The target is the SOUL heme-binding protein from Clostridiaceae.

Target sequence: MGRYESPEYRVKEKEGAFEIREYQEYYVVKYKENEDPMNSGGFQTLFRYISKNNEKEAKISMTVPVIEKKEEEVYTMAFVLPKEHLHDIPLPKDKRLSIEKIEEGYYAAITFSGVSSGKVEKEQETRLKEWISKKGYEVSGETRVAYYNPPFIPGLFRRNEIWIPVRRSKE

Starting minibinder: GDEERDALTKRISETQIAQLKHIKTPEALHKRKIAVGQFLLQEGHYDLVAEFIDAVNKRKAKIKAQ

All structures and binding outcomes here come from computed models of the complex, and none is measured.

Round 1, K31R+N57E, scores about level with the start. On binder helix 2, arginine keeps the lysine's salt bridge to target E121 and adds contact with S116, but drops the hydrogen bond to Y147. On helix 3, E57 hydrogen-bonds to target Q44, which N57 only grazes. The starting design remains the incumbent.

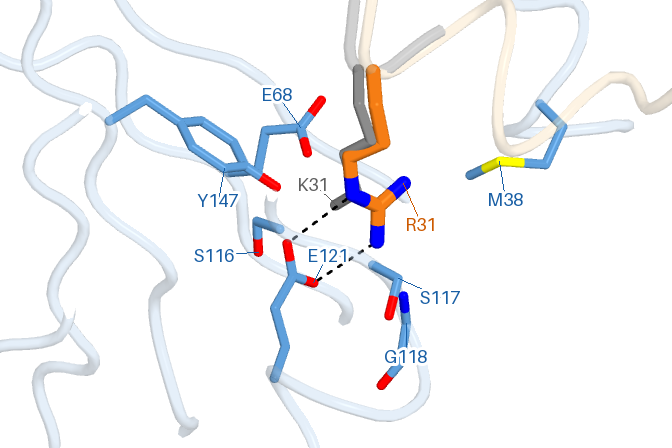
K31R, with the old side chain in gray, the new one in orange, and target residues including S116, E121 and Y147 in blue. In every panel, a dashed line is a polar contact in that particular model; a bond that most other predictions lack is treated as absent in the text.

Round 2 tries I34V+L41K and scores far below the incumbent, with no reliable bound model. Both helix 2 residues originally meet hydrophobic surface: I34 lies against target M77 and Y147, and L41 against F43, F47, I50, M62 and F79. Burying a lysine there is probably costly, though the shorter valine may contribute.

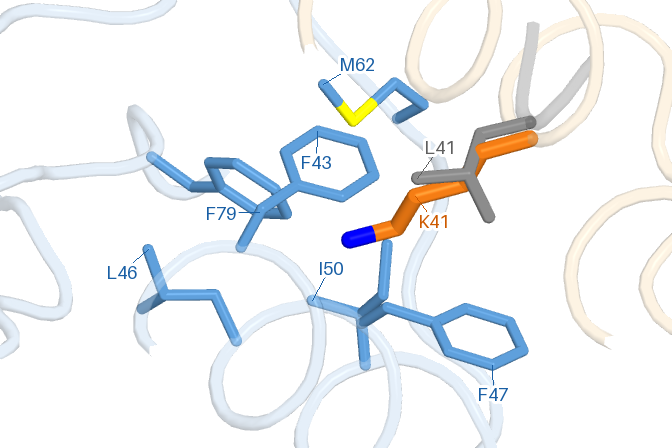
L41K laid onto the earlier design's pose, among target F43, F47, I50, M62 and F79.

With I34Y+A35L, round 3 also lands far below, again without a dependable placement. Binder A35 only brushes target P150, and both swaps add bulk to helix 2. Crowding is plausible, but there are no new contacts to confirm it or to separate the swaps.

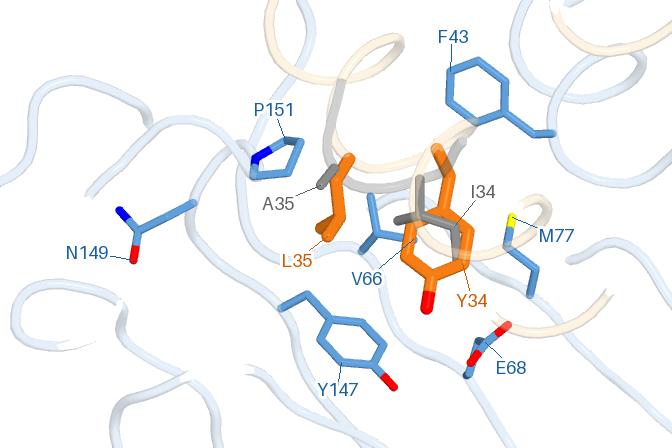
I34Y+A35L near target V66, M77, Y147 and N149.

Round 4, I34H+L41M, scores far below the incumbent. Binder H34 keeps target M77 but trades Y147 for F43, while M41 retains the leucine's partners except target I50. Binder H30 also loses its hydrogen bond to target E68. Every pair that replaces I34 fares badly, which suggests a need for isoleucine's nonpolar shape, although none isolates it.

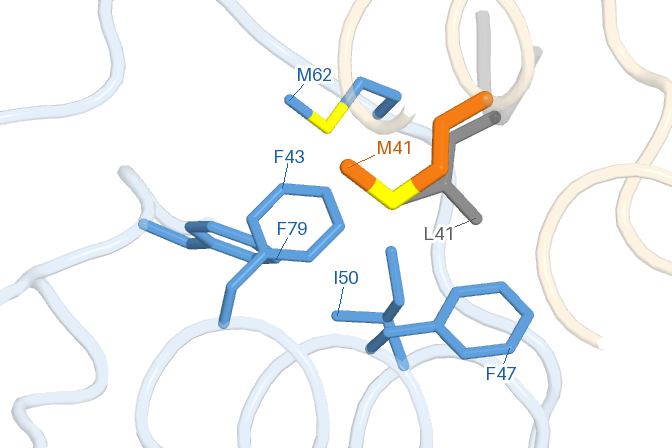
L41M with target F43, F47, I50, M62 and F79.

Y46H in round 5 makes little difference. The helix 3 tyrosine rests on target F47, I50, S51 and K59 and hydrogen-bonds to the I60 backbone. Histidine gives up I50 and bonds to S51 instead, and binder E43 loses its bond to target Y4. A smaller polar ring seems adequate, but Y46 stays.

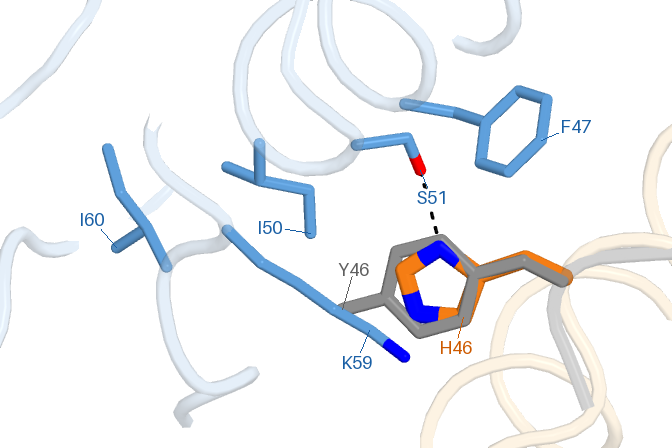
Y46H beside target F47, I50, S51, K59 and I60.

Round 6, N57H, roughly ties the incumbent. Histidine leans on target Q44 and hydrogen-bonds to it, where asparagine hardly reaches, while binder F39 slips off target P150. As with glutamate, engaging Q44 from here brings no evident benefit.

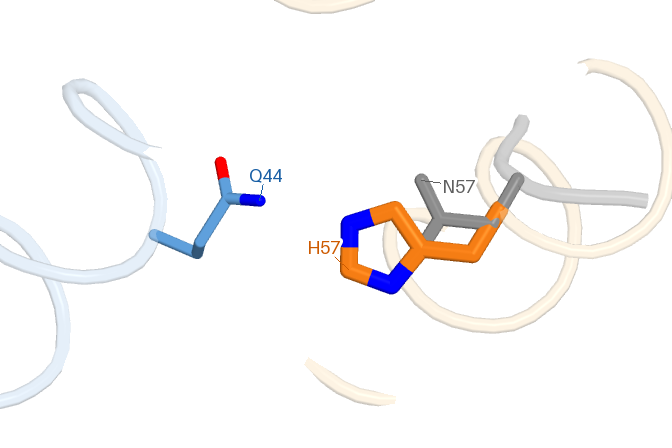
N57H next to target Q44.

In round 7, I12M scores about the same as the incumbent. This helix 1 position goes from having no consistent partner to touching target F152, and binder K60 gains a hydrogen bond to the target N39 backbone. These additions may be too peripheral to matter.

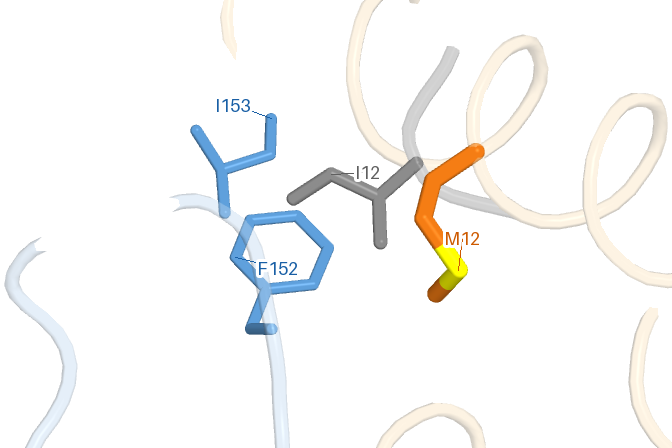
I12M near target F152 and I153.

Round 8 brings P26L+L41A, which scores above the incumbent and replaces it. Binder L26 only skims target M38 and N39, much as proline skims M38. A41 keeps just target F47 and M62 from the leucine's patch. Elsewhere, the binder A35 backbone hydrogen-bonds to target N149, binder Q38 meets target M62, and binder K64 bonds to target N39, while binder F39 leaves target P150. Alanine may let helix 2 settle differently, or replacing proline may alter the helix near its start. Neither swap can be credited alone, and both carry forward.

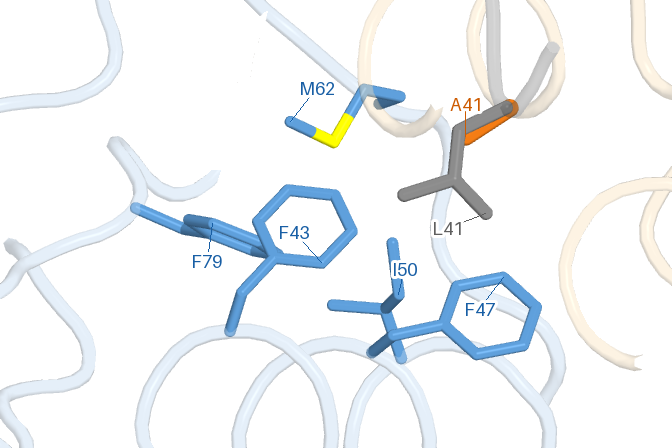
L41A facing target F43, F47, I50, M62 and F79.

Round 9, V49Y, falls far below the new incumbent. Valine on helix 3 touches target F47, whereas tyrosine spreads onto F43 and Q44 too. Meanwhile binder I34 loses target V66, and binder A35 loses target N149 and R158. The large ring probably levers helix 2 out of position.

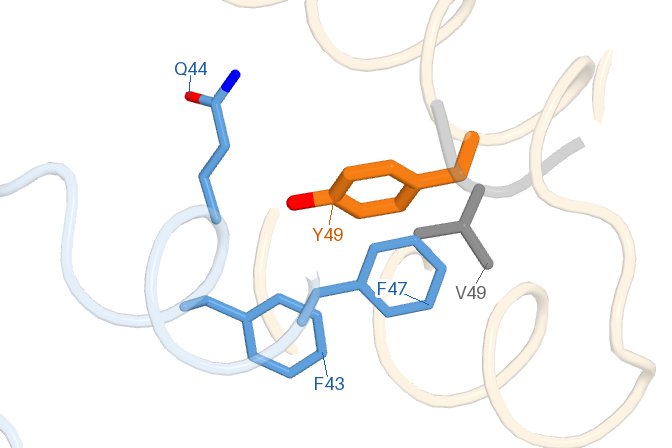
V49Y against target F43, Q44 and F47.

I53H, in round 10, scores far below as well. Histidine keeps this helix 3 position's contacts with target F43 and Q44 and adds F47, and binder I34 gains target F43. The contacts alone don't explain the drop; a polar ring may simply suit the phenylalanines less than isoleucine does.

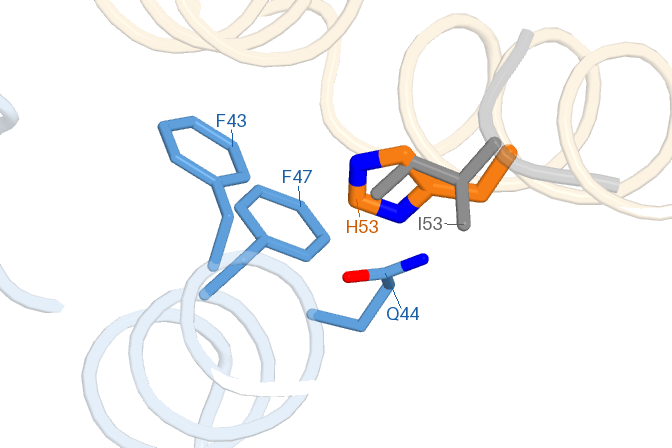
I53H with target F43, Q44 and F47.

Round 11 tests K31Q and comes out about even. Glutamine gives up the salt bridge to target E121, but also removes a positive charge near target K70, keeps a hydrogen bond to Y147 and adds bonding to R158. The gains and losses plausibly cancel, and K31 stays.

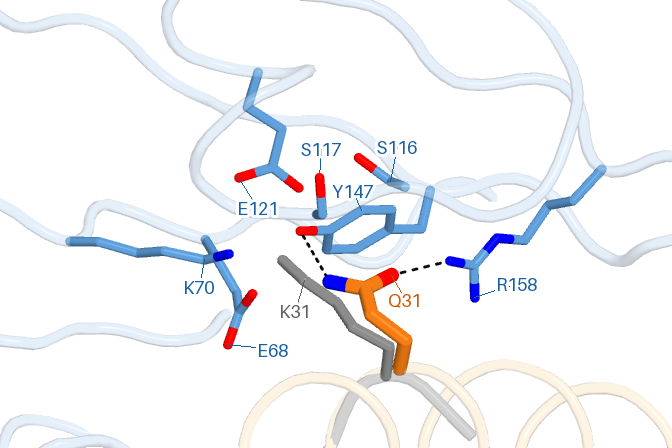
K31Q among target K70, S116, E121, Y147 and R158.

For R32K+E43M in round 12, the score is essentially unchanged. On helix 2, position 32 loses a faint touch on target L156, and methionine cannot keep the glutamate's hydrogen bond to target Y4. Binder I12 and F39 pick up target F152 and P150 respectively, while binder A35 loses target N149 and R158. The Y4 bond looks dispensable, but neither swap is kept.

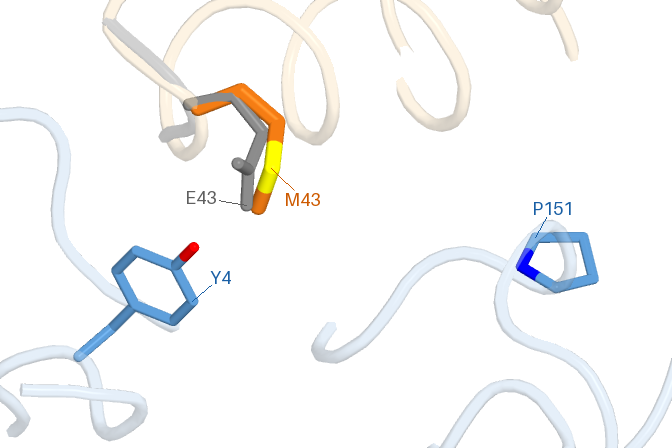
E43M near target Y4 and P151.

Round 13, E27D+V49P, scores far below the incumbent. On helix 2, aspartate preserves the hydrogen bond to the target G118 backbone but shifts from M38 to S117. Proline loses target F47, and binder A35, Q42 and E43 lose links to target N149, M62 and Y4 respectively, despite some added packing elsewhere. Proline lacks a backbone NH and could distort helix 3, making it the likelier cause, though the swaps are not separated.

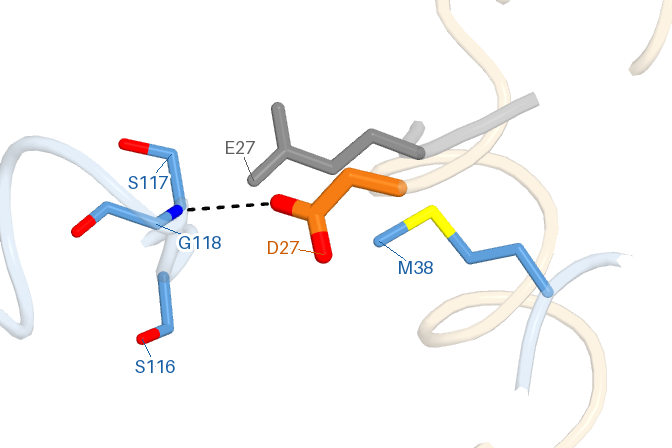
E27D beside target M38, S116, S117 and G118.

Q42E puts round 14 below the incumbent. This helix 2 residue lies on target Y4 and M62 either way, but the binder A35 backbone loses its bond to target N149. Since the shape hardly changes, the likely cost is a negative charge against largely nonpolar neighbours.

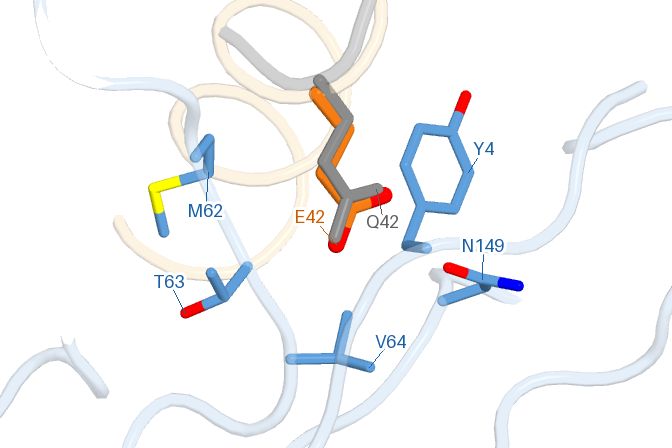
Q42E with target Y4, M62, T63, V64 and N149.

Round 15, I12F, scores on a par with the incumbent. Neither side chain holds a lasting target contact, and binder A35 loses its touch on target R158. Together with I12M, this suggests that position 12 contributes little.

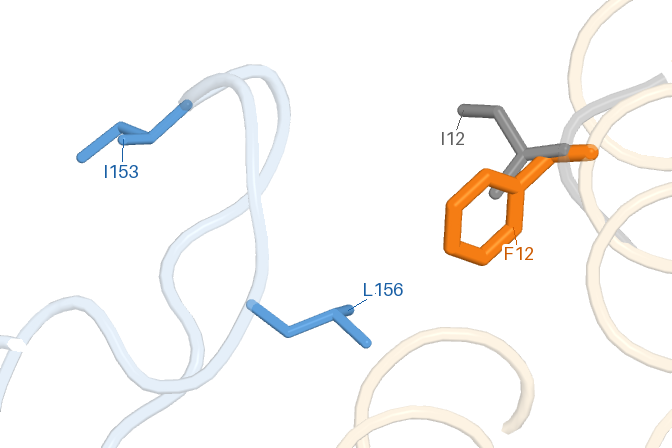
I12F near target I153 and L156.

In round 16, F39Y leaves the score about where it is. The helix 2 ring moves from target P151 to F152, which binder I12 now also touches. This target loop seems to accept either aromatic, and F39 stays.

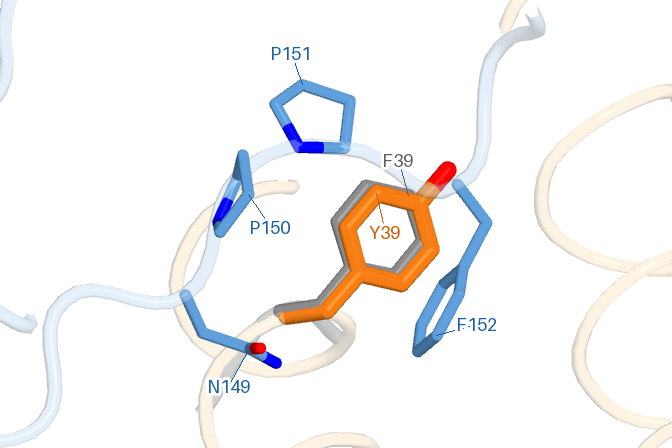
F39Y along target N149, P150, P151 and F152.

Round 17, Q42L, scores above the incumbent and is kept. Leucine holds the glutamine's contacts with target Y4 and M62 and extends to T63 and V64, although binder A41 loses target F47. Leucine ranks above glutamine and glutamate below it, which points to a site that prefers a hydrophobic side chain.

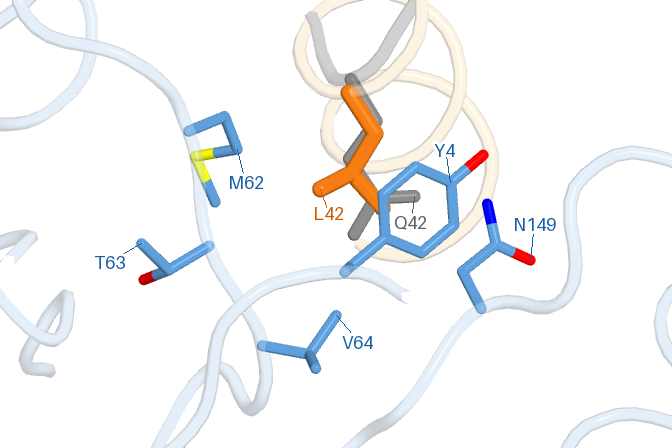
Q42L among target Y4, M62, T63, V64 and N149.

The best design overall is P26L+L41A+Q42L, which scores far above the start and has a confidently predicted interface.

Final sequence: GDEERDALTKRISETQIAQLKHIKTLEALHKRKIAVGQFLALEGHYDLVAEFIDAVNKRKAKIKAQ

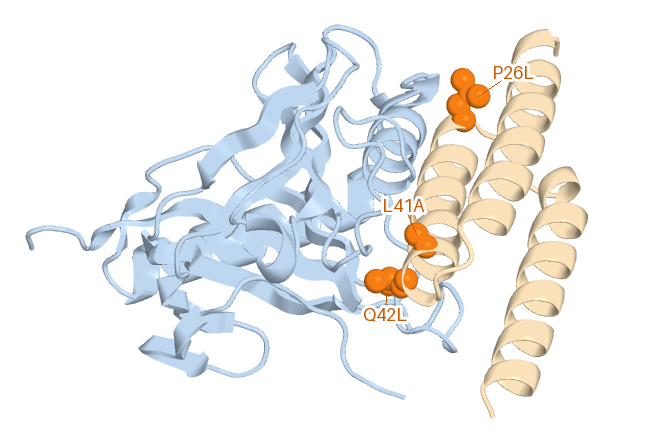
The whole final complex, with the target in pale blue, the binder in pale orange, and the side chains changed by P26L+L41A+Q42L as orange spheres.

The predictions favor a binder that meets this target with closely fitted nonpolar side chains on helices 2 and 3. On helix 2, that means leucine at 42 against target Y4, M62, T63 and V64, and probably isoleucine at 34 against target V66, M77 and Y147. Alanine at 41 is favored in combination with leucine at 26. On helix 3, valine at 49 and isoleucine at 53 suit the target's F43 and F47 surface.

Around that core, the model has polar binder residues making hydrogen bonds: E27 to the target G118 backbone, H30 to target E68, K33 to target S40 and Q44, and Q38 to the target Y147 backbone. Binder positions 12, 31, 32, 39, 43, 46 and 57 tolerate the swaps tried without improving. The predictions argue against a negative charge at 42, a bulky ring at 49 and histidine at 53. Less certainly, because the evidence comes from paired swaps, they also disfavor replacing I34, lysine at 41 and proline at 49.